User: A tryptophan sits among nonpolar and acidic side chains at a site on molybdenum cofactor guanylyltransferase from Bdellovibrio. How does this 66-residue minibinder meet that surface?

Target: MDKVKALVLAGGKSSRMGRDKALLYYRGQRLIDVMVDLLESLVGDGSRVLVSGNVAGYLCVPDEHPEQGPLEGLRCALQEIENGEVLLVTPVDMPLLTKTCLEELLRDACVMKDFIRFSDSELPCVFAVSAKLREVLCGVSSLQKSQRSFRHLFLQLEGESRTCSDPKALWNTNTPEEWEEVLNESKIGQ

Starting binder: MEGLSREEAREKLIARGRKLAEKYLTPEQQAAFDAEETVDELLDEAEEEGYAYEWAEYQLIYIVLQ

Predicted starting complex, target first:
């Protein structure tokens, strides 16, 4: 994957749990560490993995406009990425996500339009980095809060949605009850 | 957990930990699980690190289920 970089969205300050969640433990590691390890295994080089947020030990890209949501993090990360590259974007709160699942998104990246995502989830998502993508993201800080979502971004782009072969891989942990369910499932699946 | 005092959070987390222990642990493991001590340690860490008490709830679930 010579033209693939990855971005973990680890640090929105829109809620108290945003940063704290990246620091939750899972199988003896922090969630951020689990996700970065996964992405490094996929892109082959830790220098190709960026973190949107402020987590010591990683290649972090801070928001220029704090508290503007995850699209601001993506916009800032694109400053480290060249047109023609492929960017895989993941959240931090999907501990069941697998290399196989992410390879499903990357399989056709060389022929994709603007993005490939799973139909059941806004993230993870693979983007073709282009002038178009940068322009759509350029005015994010001037948008109403309801318009600063990946859902809104996808309406401005042309892409493909796919069904994930392992839908449990896309479980996120937005509540303690979801966390409990994820942890219980991970015991069964290893 | 948002907006709760430490004492309110402690009470809820101890109750949660005991319910989790009943659901997931063997009787031997339940006998070894000290919900009050576990919760006090987590709340101490949360305050020391500046984490929300909700972080302690997530970690409590992890501790019981690991």
């Amino acid at each position: 994957m010579d033209k693939v970089k990855a971005l973990v969205l680890a640090g929105g300050k829109s809620s108290r749990m945003g940063r704290d969640k990246a620091l939750l433990y899972y199988r003896g590691q922090r969630l951020i560490d689990v996700m970065v390890d996964l992405l490094e295994s996929l892109v082959g080089d830790g220098s190709r993995v960026l973190v949107s947020g402020n987590v010591a030990g990683y290649l972090c890209v801070p928001d220029e406009h704090p508290e503007q949501g995850p699209l601001e993090g993506l916009r800032c990360a694109l400053q480290e990425i060249e047109n023609g590259e492929v960017l895989l974007v993941t959240p931090v709160d999907m501990p069941l996500l697998t290399k196989t699942c992410l390879e499903e998104l990357l399989r056709d990246a060389c022929v994709m339009k603007d993005f490939i995502r799973f139909s059941d989830s806004e993230l993870p998502c693979v983007f073709a980095v282009s002038a178009k993508l940068r322009e759509v993201l350029c005015g994010v800080s001037s948008l109403q809060k309801s318009q600063r979502s990946f859902r809104h971004l996808f309406l401005q782009l042309e892409g493909e949605s796919r069904t994930c072969s392992d839908p449990k891989a896309l479980w996120n942990t937005n509540t303690p009850e979801e966390w409990e369910e994820v942890l219980n499932e991970s015991k069964i699946g290893q | 957990m948002e907006g709760l005092s430490r004492e309110e959070a402690r009470e809820k987390l101890i109750a949660r930990g005991r319910k989790l222990a009943e659901k997931y642990l063997t009787p031997e493991q339940q006998a070894a699980f000290d919900a009050e001590e576990t919760v006090d340690e987590l709340l101490d860490e949360a305050e020391e690190e500046g984490y929300a008490y909700e972080w302690a709830e997530y970690q409590l679930i992890y501790i019981v289920l690991q």

Model: Its fourth helix lies against that tryptophan, the target's W179, and the target loop carrying L24 and Y25. Its first helix offers positive charges to the target's E177 and E180. All structures and binding effects here are computed, not measured.

User: The first mutant is Y51L, in a binder loop where the tyrosine rests on the target's D20 and L23. Does it undermine what the binder already does well?

Model: No, it is predicted to build on it, and this becomes the parent sequence, the base for further swaps. L51 keeps only target D20, and binder Q59 leaves target L24. A compact nonpolar side chain may fit this loop better.

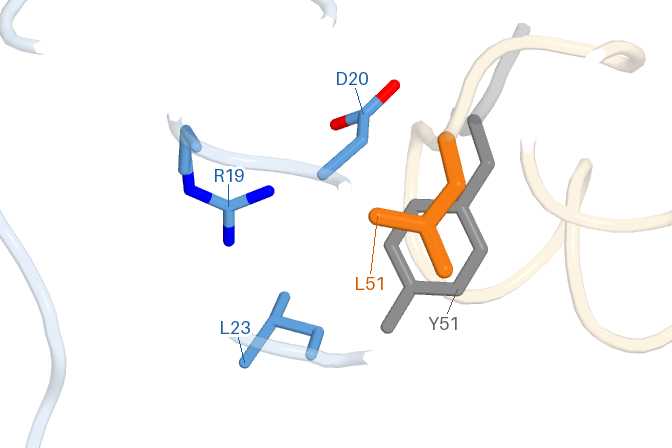
Y51L beside target R19, D20 and L23, with the old side chain gray, the new one orange and target residues blue. Dashes in these pictures mark polar contacts in a single prediction; the text follows the consensus of the predictions, so the two can differ.

User: In helix 4, binder Y62 touches target Y25, Y26 and L183 and hydrogen-bonds to the backbone of R27 and G28. What does Y62T do to the strength of the complex?

Model: Nothing notable in the prediction, so the parent sequence stays. Threonine trades those contacts for a hydrogen bond to target W179, which may offset losing the ring.

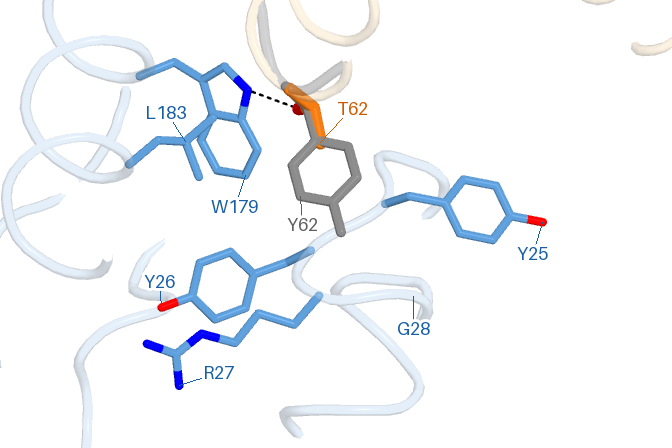
Y62T with target Y25, Y26, R27, G28, W179 and L183.

User: Binder Q59, also in helix 4, lies against target Y25 and hydrogen-bonds to its backbone. Would you expect Q59Y to loosen the hold?

Model: Yes, the predicted hold loosens, and the swap is dropped. Tyrosine only grazes target L24 and Y25, while binder W55 and Y62 lose contacts with that loop. The ring probably cannot reach the backbone as glutamine's flexible amide does.

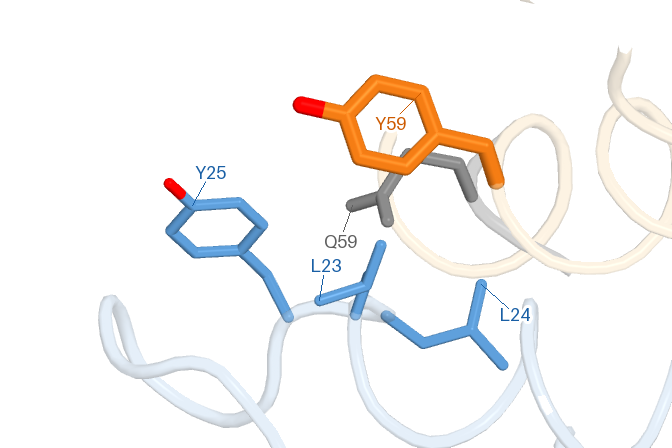
Q59Y with target L23, L24 and Y25.

User: Binder L25, in a loop, and E37, in helix 3, have no lasting contact with the target. Do L25K and E37K together undermine the parent sequence?

Model: No, they improve its predicted binding, and both are carried forward. Neither lysine settles against the target, so the contacts don't explain the gain.

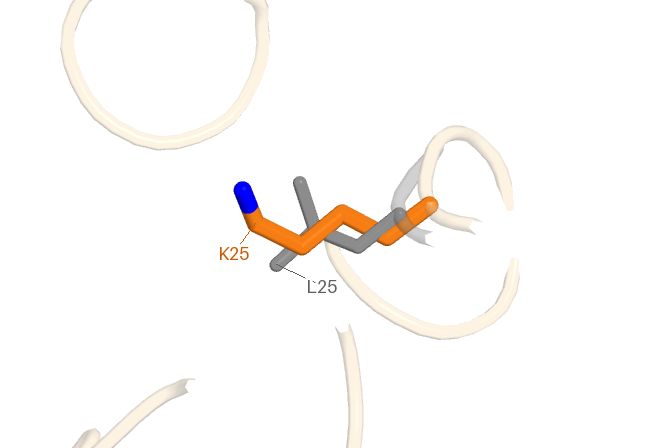
L25K, with no target residue near enough to draw.

User: Binder Y62 now touches target Y26, L183 and the R27 backbone. One turn along, binder L65 meets target L183 and N184, and its backbone bonds to K187. What do Y62L and L65V do to the complex?

Model: They are predicted to strengthen it, and both join the parent sequence. L62 nestles among target Y25, Y26, W179, L183 and I188, while V65 keeps L183 and N184. Binder L20, Y24 and E45 also gain packing. Leucine seems to suit this hydrophobic hollow, though the credit belongs to the pair.

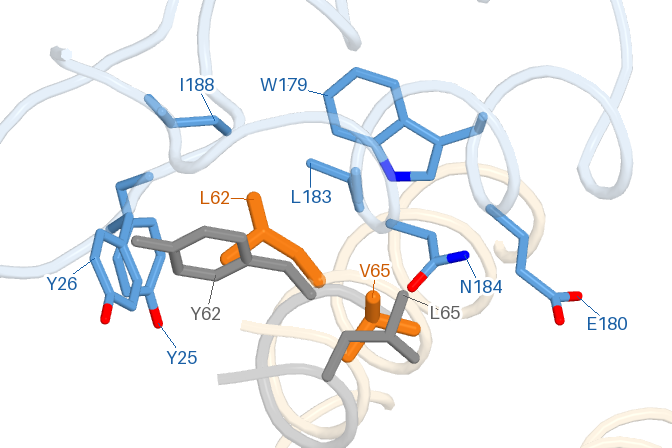
Y62L and L65V with target Y25, Y26, W179, L183, N184 and I188.

User: Binder E45, in helix 3, touches and hydrogen-bonds to target Y25, and binder V65 sits on target L183 and N184. Would you expect E45R with V65I to loosen the hold?

Model: Yes, the modelled hold loosens sharply, and neither is kept. R45 touches target Y25 without the hydrogen bond, I65 shifts from target N184 toward E180, and binder L62 loses target I188. Charge reversal or extra bulk could be responsible.

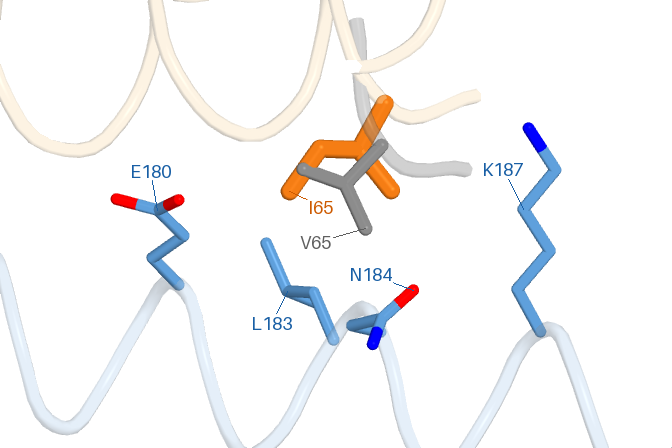
V65I with target E180, L183, N184 and K187.

User: In helix 4, binder Y58 contacts target M17, K21, L24, T175, P176 and W179 and hydrogen-bonds to the backbone from T173 to T175. Binder I61 covers target P176, W179 and E180. Do Y58L and I61L undermine that fit?

Model: Yes, severely, by the prediction, so the parent sequence stands. L58 retains just target L24 and P176, and L61 loses W179. Helix 1 sheds contacts too. The leucines probably leave the surface around the tryptophan poorly filled, and neither side chain can hydrogen-bond.

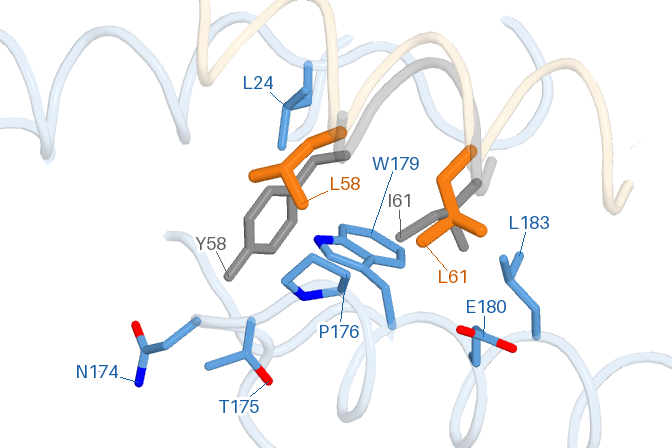
Y58L and I61L with target L24, T175, P176, W179 and E180.

User: What does pairing Q59Y with I61V do to the strength of the complex? The glutamine holds target L24 and Y25, and the isoleucine target P176, W179 and E180.

Model: It greatly weakens the computed complex and is set aside. Y59 touches only target L24, V61 loses P176, and binder E57 ends up near the like-charged target E177. Q59Y is unfavorable alone, and the shorter valine may add to the cost.

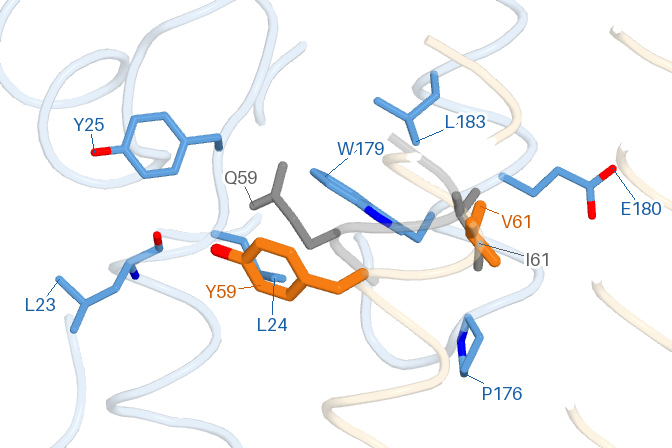
I61V and Q59Y with target L24, Y25, P176, W179 and E180.

User: Binder E45 bonds to target Y25, and binder E57, in helix 4, leans on target P176. Would you expect E45L with E57D to loosen the hold?

Model: Yes, it is predicted to loosen, so both are left behind. D57 still reaches target P176, but L45 leaves the interface and binder L62 slips off target Y25. Losing the grip on that tyrosine is a plausible cause, though the swaps aren't separated.

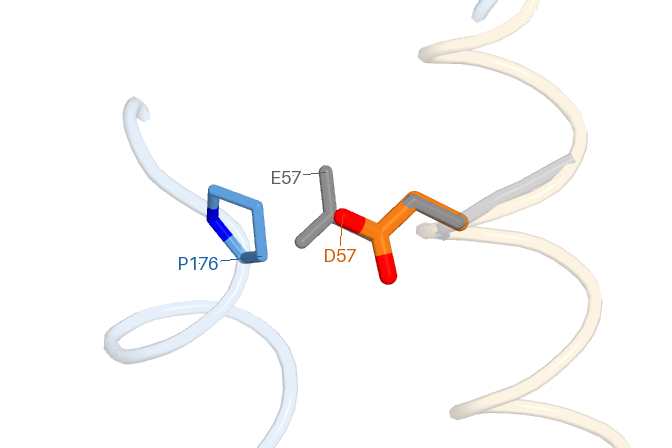
E57D beside target P176.

User: Do I61V and V65L undermine what the parent sequence does well, with I61 on target P176, W179 and E180, and V65 on target L183 and N184?

Model: Yes, predicted binding falls, and the mutant is not kept. V61 has the same partners, while L65 trades target N184 for E180 and a backbone bond to K187. Binder Y58 loses hydrogen bonds to target T175 and W179, which suggests that redistributing bulk shifts the helix.

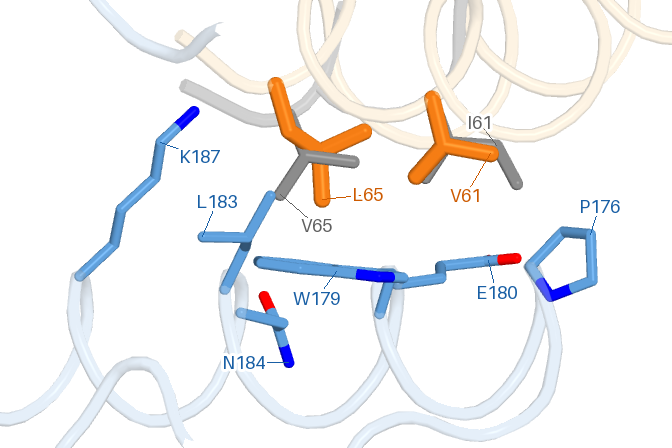
I61V and V65L with target P176, W179, E180, L183, N184 and K187.

User: Binder Q59 meets target L24 and Y25, and binder L62 fills the hollow of target Y25, Y26, W179, L183 and I188. What do Q59E and L62V do to the complex?

Model: They weaken it greatly in the prediction, and neither is adopted. E59 keeps the bond to the target's Y25 backbone but loses L24, and V62 reaches only W179 and L183. A charge beside nonpolar residues, a less well filled hollow, or both may be to blame.

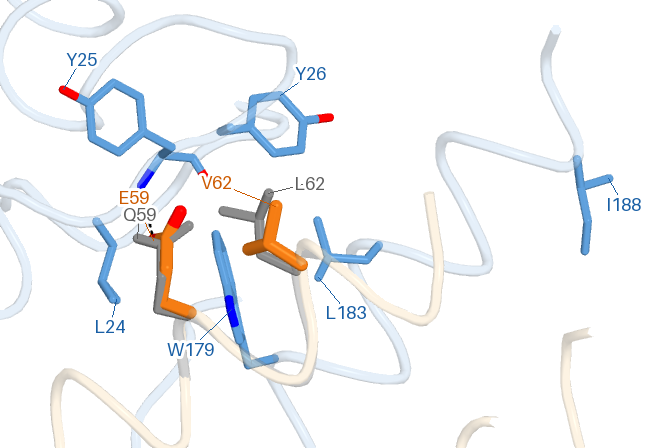
L62V and Q59E with target L24, Y25, Y26, W179, L183 and I188.

User: Binder Y58 bonds to the target backbone from T173 to T175, and binder I61 spans target P176, W179 and E180. Would you expect Y58F with I61M to loosen the hold?

Model: Yes, the expected hold is far looser, so the parent sequence remains. F58 preserves most of the ring's packing but no hydrogen bonds, M61 loses target E180, and helix 1 gives up contacts. The missing hydroxyl likely matters, although methionine may contribute.

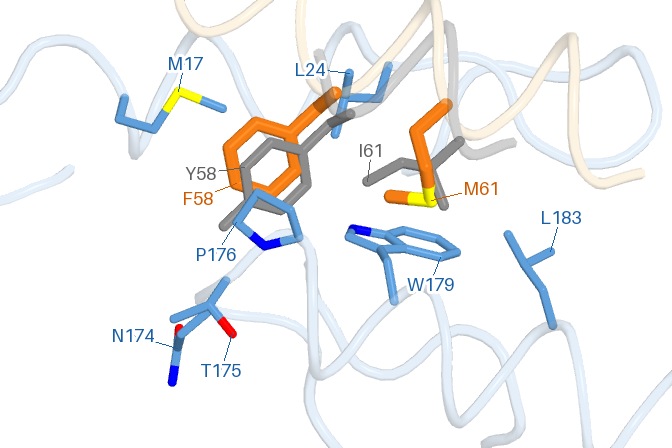
Y58F and I61M with target M17, L24, N174, T175, P176 and W179.

User: Back in the binder loop, L51 rests against target D20. Does L51Q undermine the parent sequence?

Model: Yes, predicted binding drops steeply, and leucine stays. Glutamine merely brushes target R19, binder W55 loses target D20, and binder E45 loses target Y25. A polar amide may favor water over this surface, unsettling nearby packing.

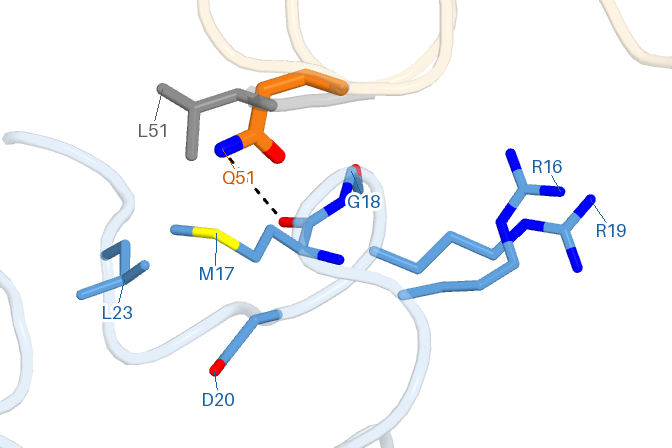
L51Q with target R16, M17, R19, D20 and L23.

User: Next door, binder A52 bonds through its backbone to target D20, while binder E57 touches target P176. What do A52Y and E57V do to the strength of the complex?

Model: Nothing notable is predicted, so the parent sequence is unchanged. Both contacts persist, probably because a backbone bond needs no particular side chain and valine can also lie against proline.

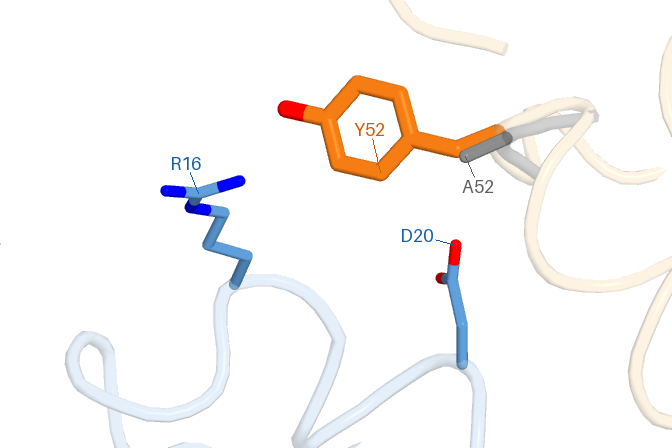
A52Y with target R16 and D20.

User: The binder's R16, in helix 1, forms a salt bridge with target E177, and its E45 bonds to target Y25. Would you expect R16K with E45R to loosen the hold?

Model: Yes, the computed hold is much looser, and both are discarded. K16 loses the bridge and only skims target P176, while R45 touches Y25 without bonding. Lysine may lack the reach, but E45R also appears in another much weaker mutant, so the blame is uncertain.

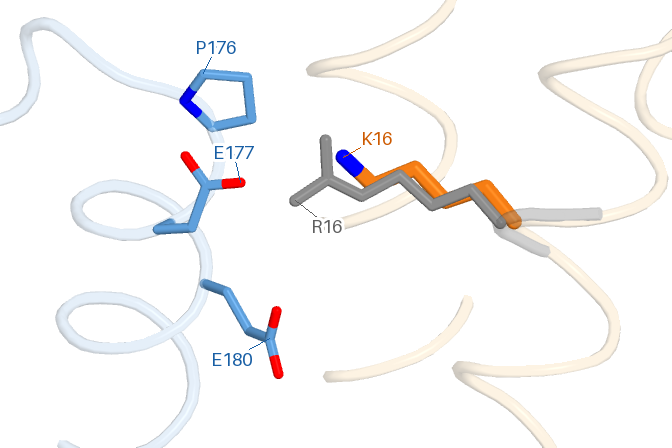
R16K with target P176, E177 and E180.

User: Which design comes out best, and what does this target want from a binder?

Model: The best carries L25K, E37K, Y51L, Y62L and L65V, and is predicted to bind far better than the start.

Its sequence: MEGLSREEAREKLIARGRKLAEKYKTPEQQAAFDAEKTVDELLDEAEEEGLAYEWAEYQLILIVVQ

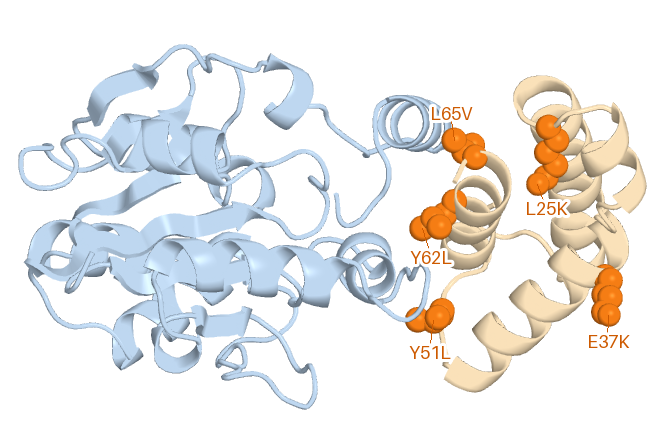
The final complex, with the target pale blue, the binder pale orange and side chains that differ from the start as orange spheres.

The predictions favor an interface carried by binder helix 4. They prefer tyrosine at 58 for packing and bonds to the target backbone, glutamine at 59 for the target's Y25 backbone, and isoleucine at 61 against target W179. Leucine at 62 with valine at 65 suits the nonpolar surface around target L183.

Around that core, they favor binder leucine at 51, glutamate at 45 facing target Y25, and arginine at 16 facing target E177. The lysine pair at binder 25 and 37 helps for unexplained reasons, and positions 52 and 57 show some tolerance.

They disfavor glutamine at binder 51 and tyrosine at 59. Mutants that remove the hydroxyl at 58, reshape 61 or replace the acid at 45 also fare worse, though that evidence comes from paired swaps and is less certain for any one position.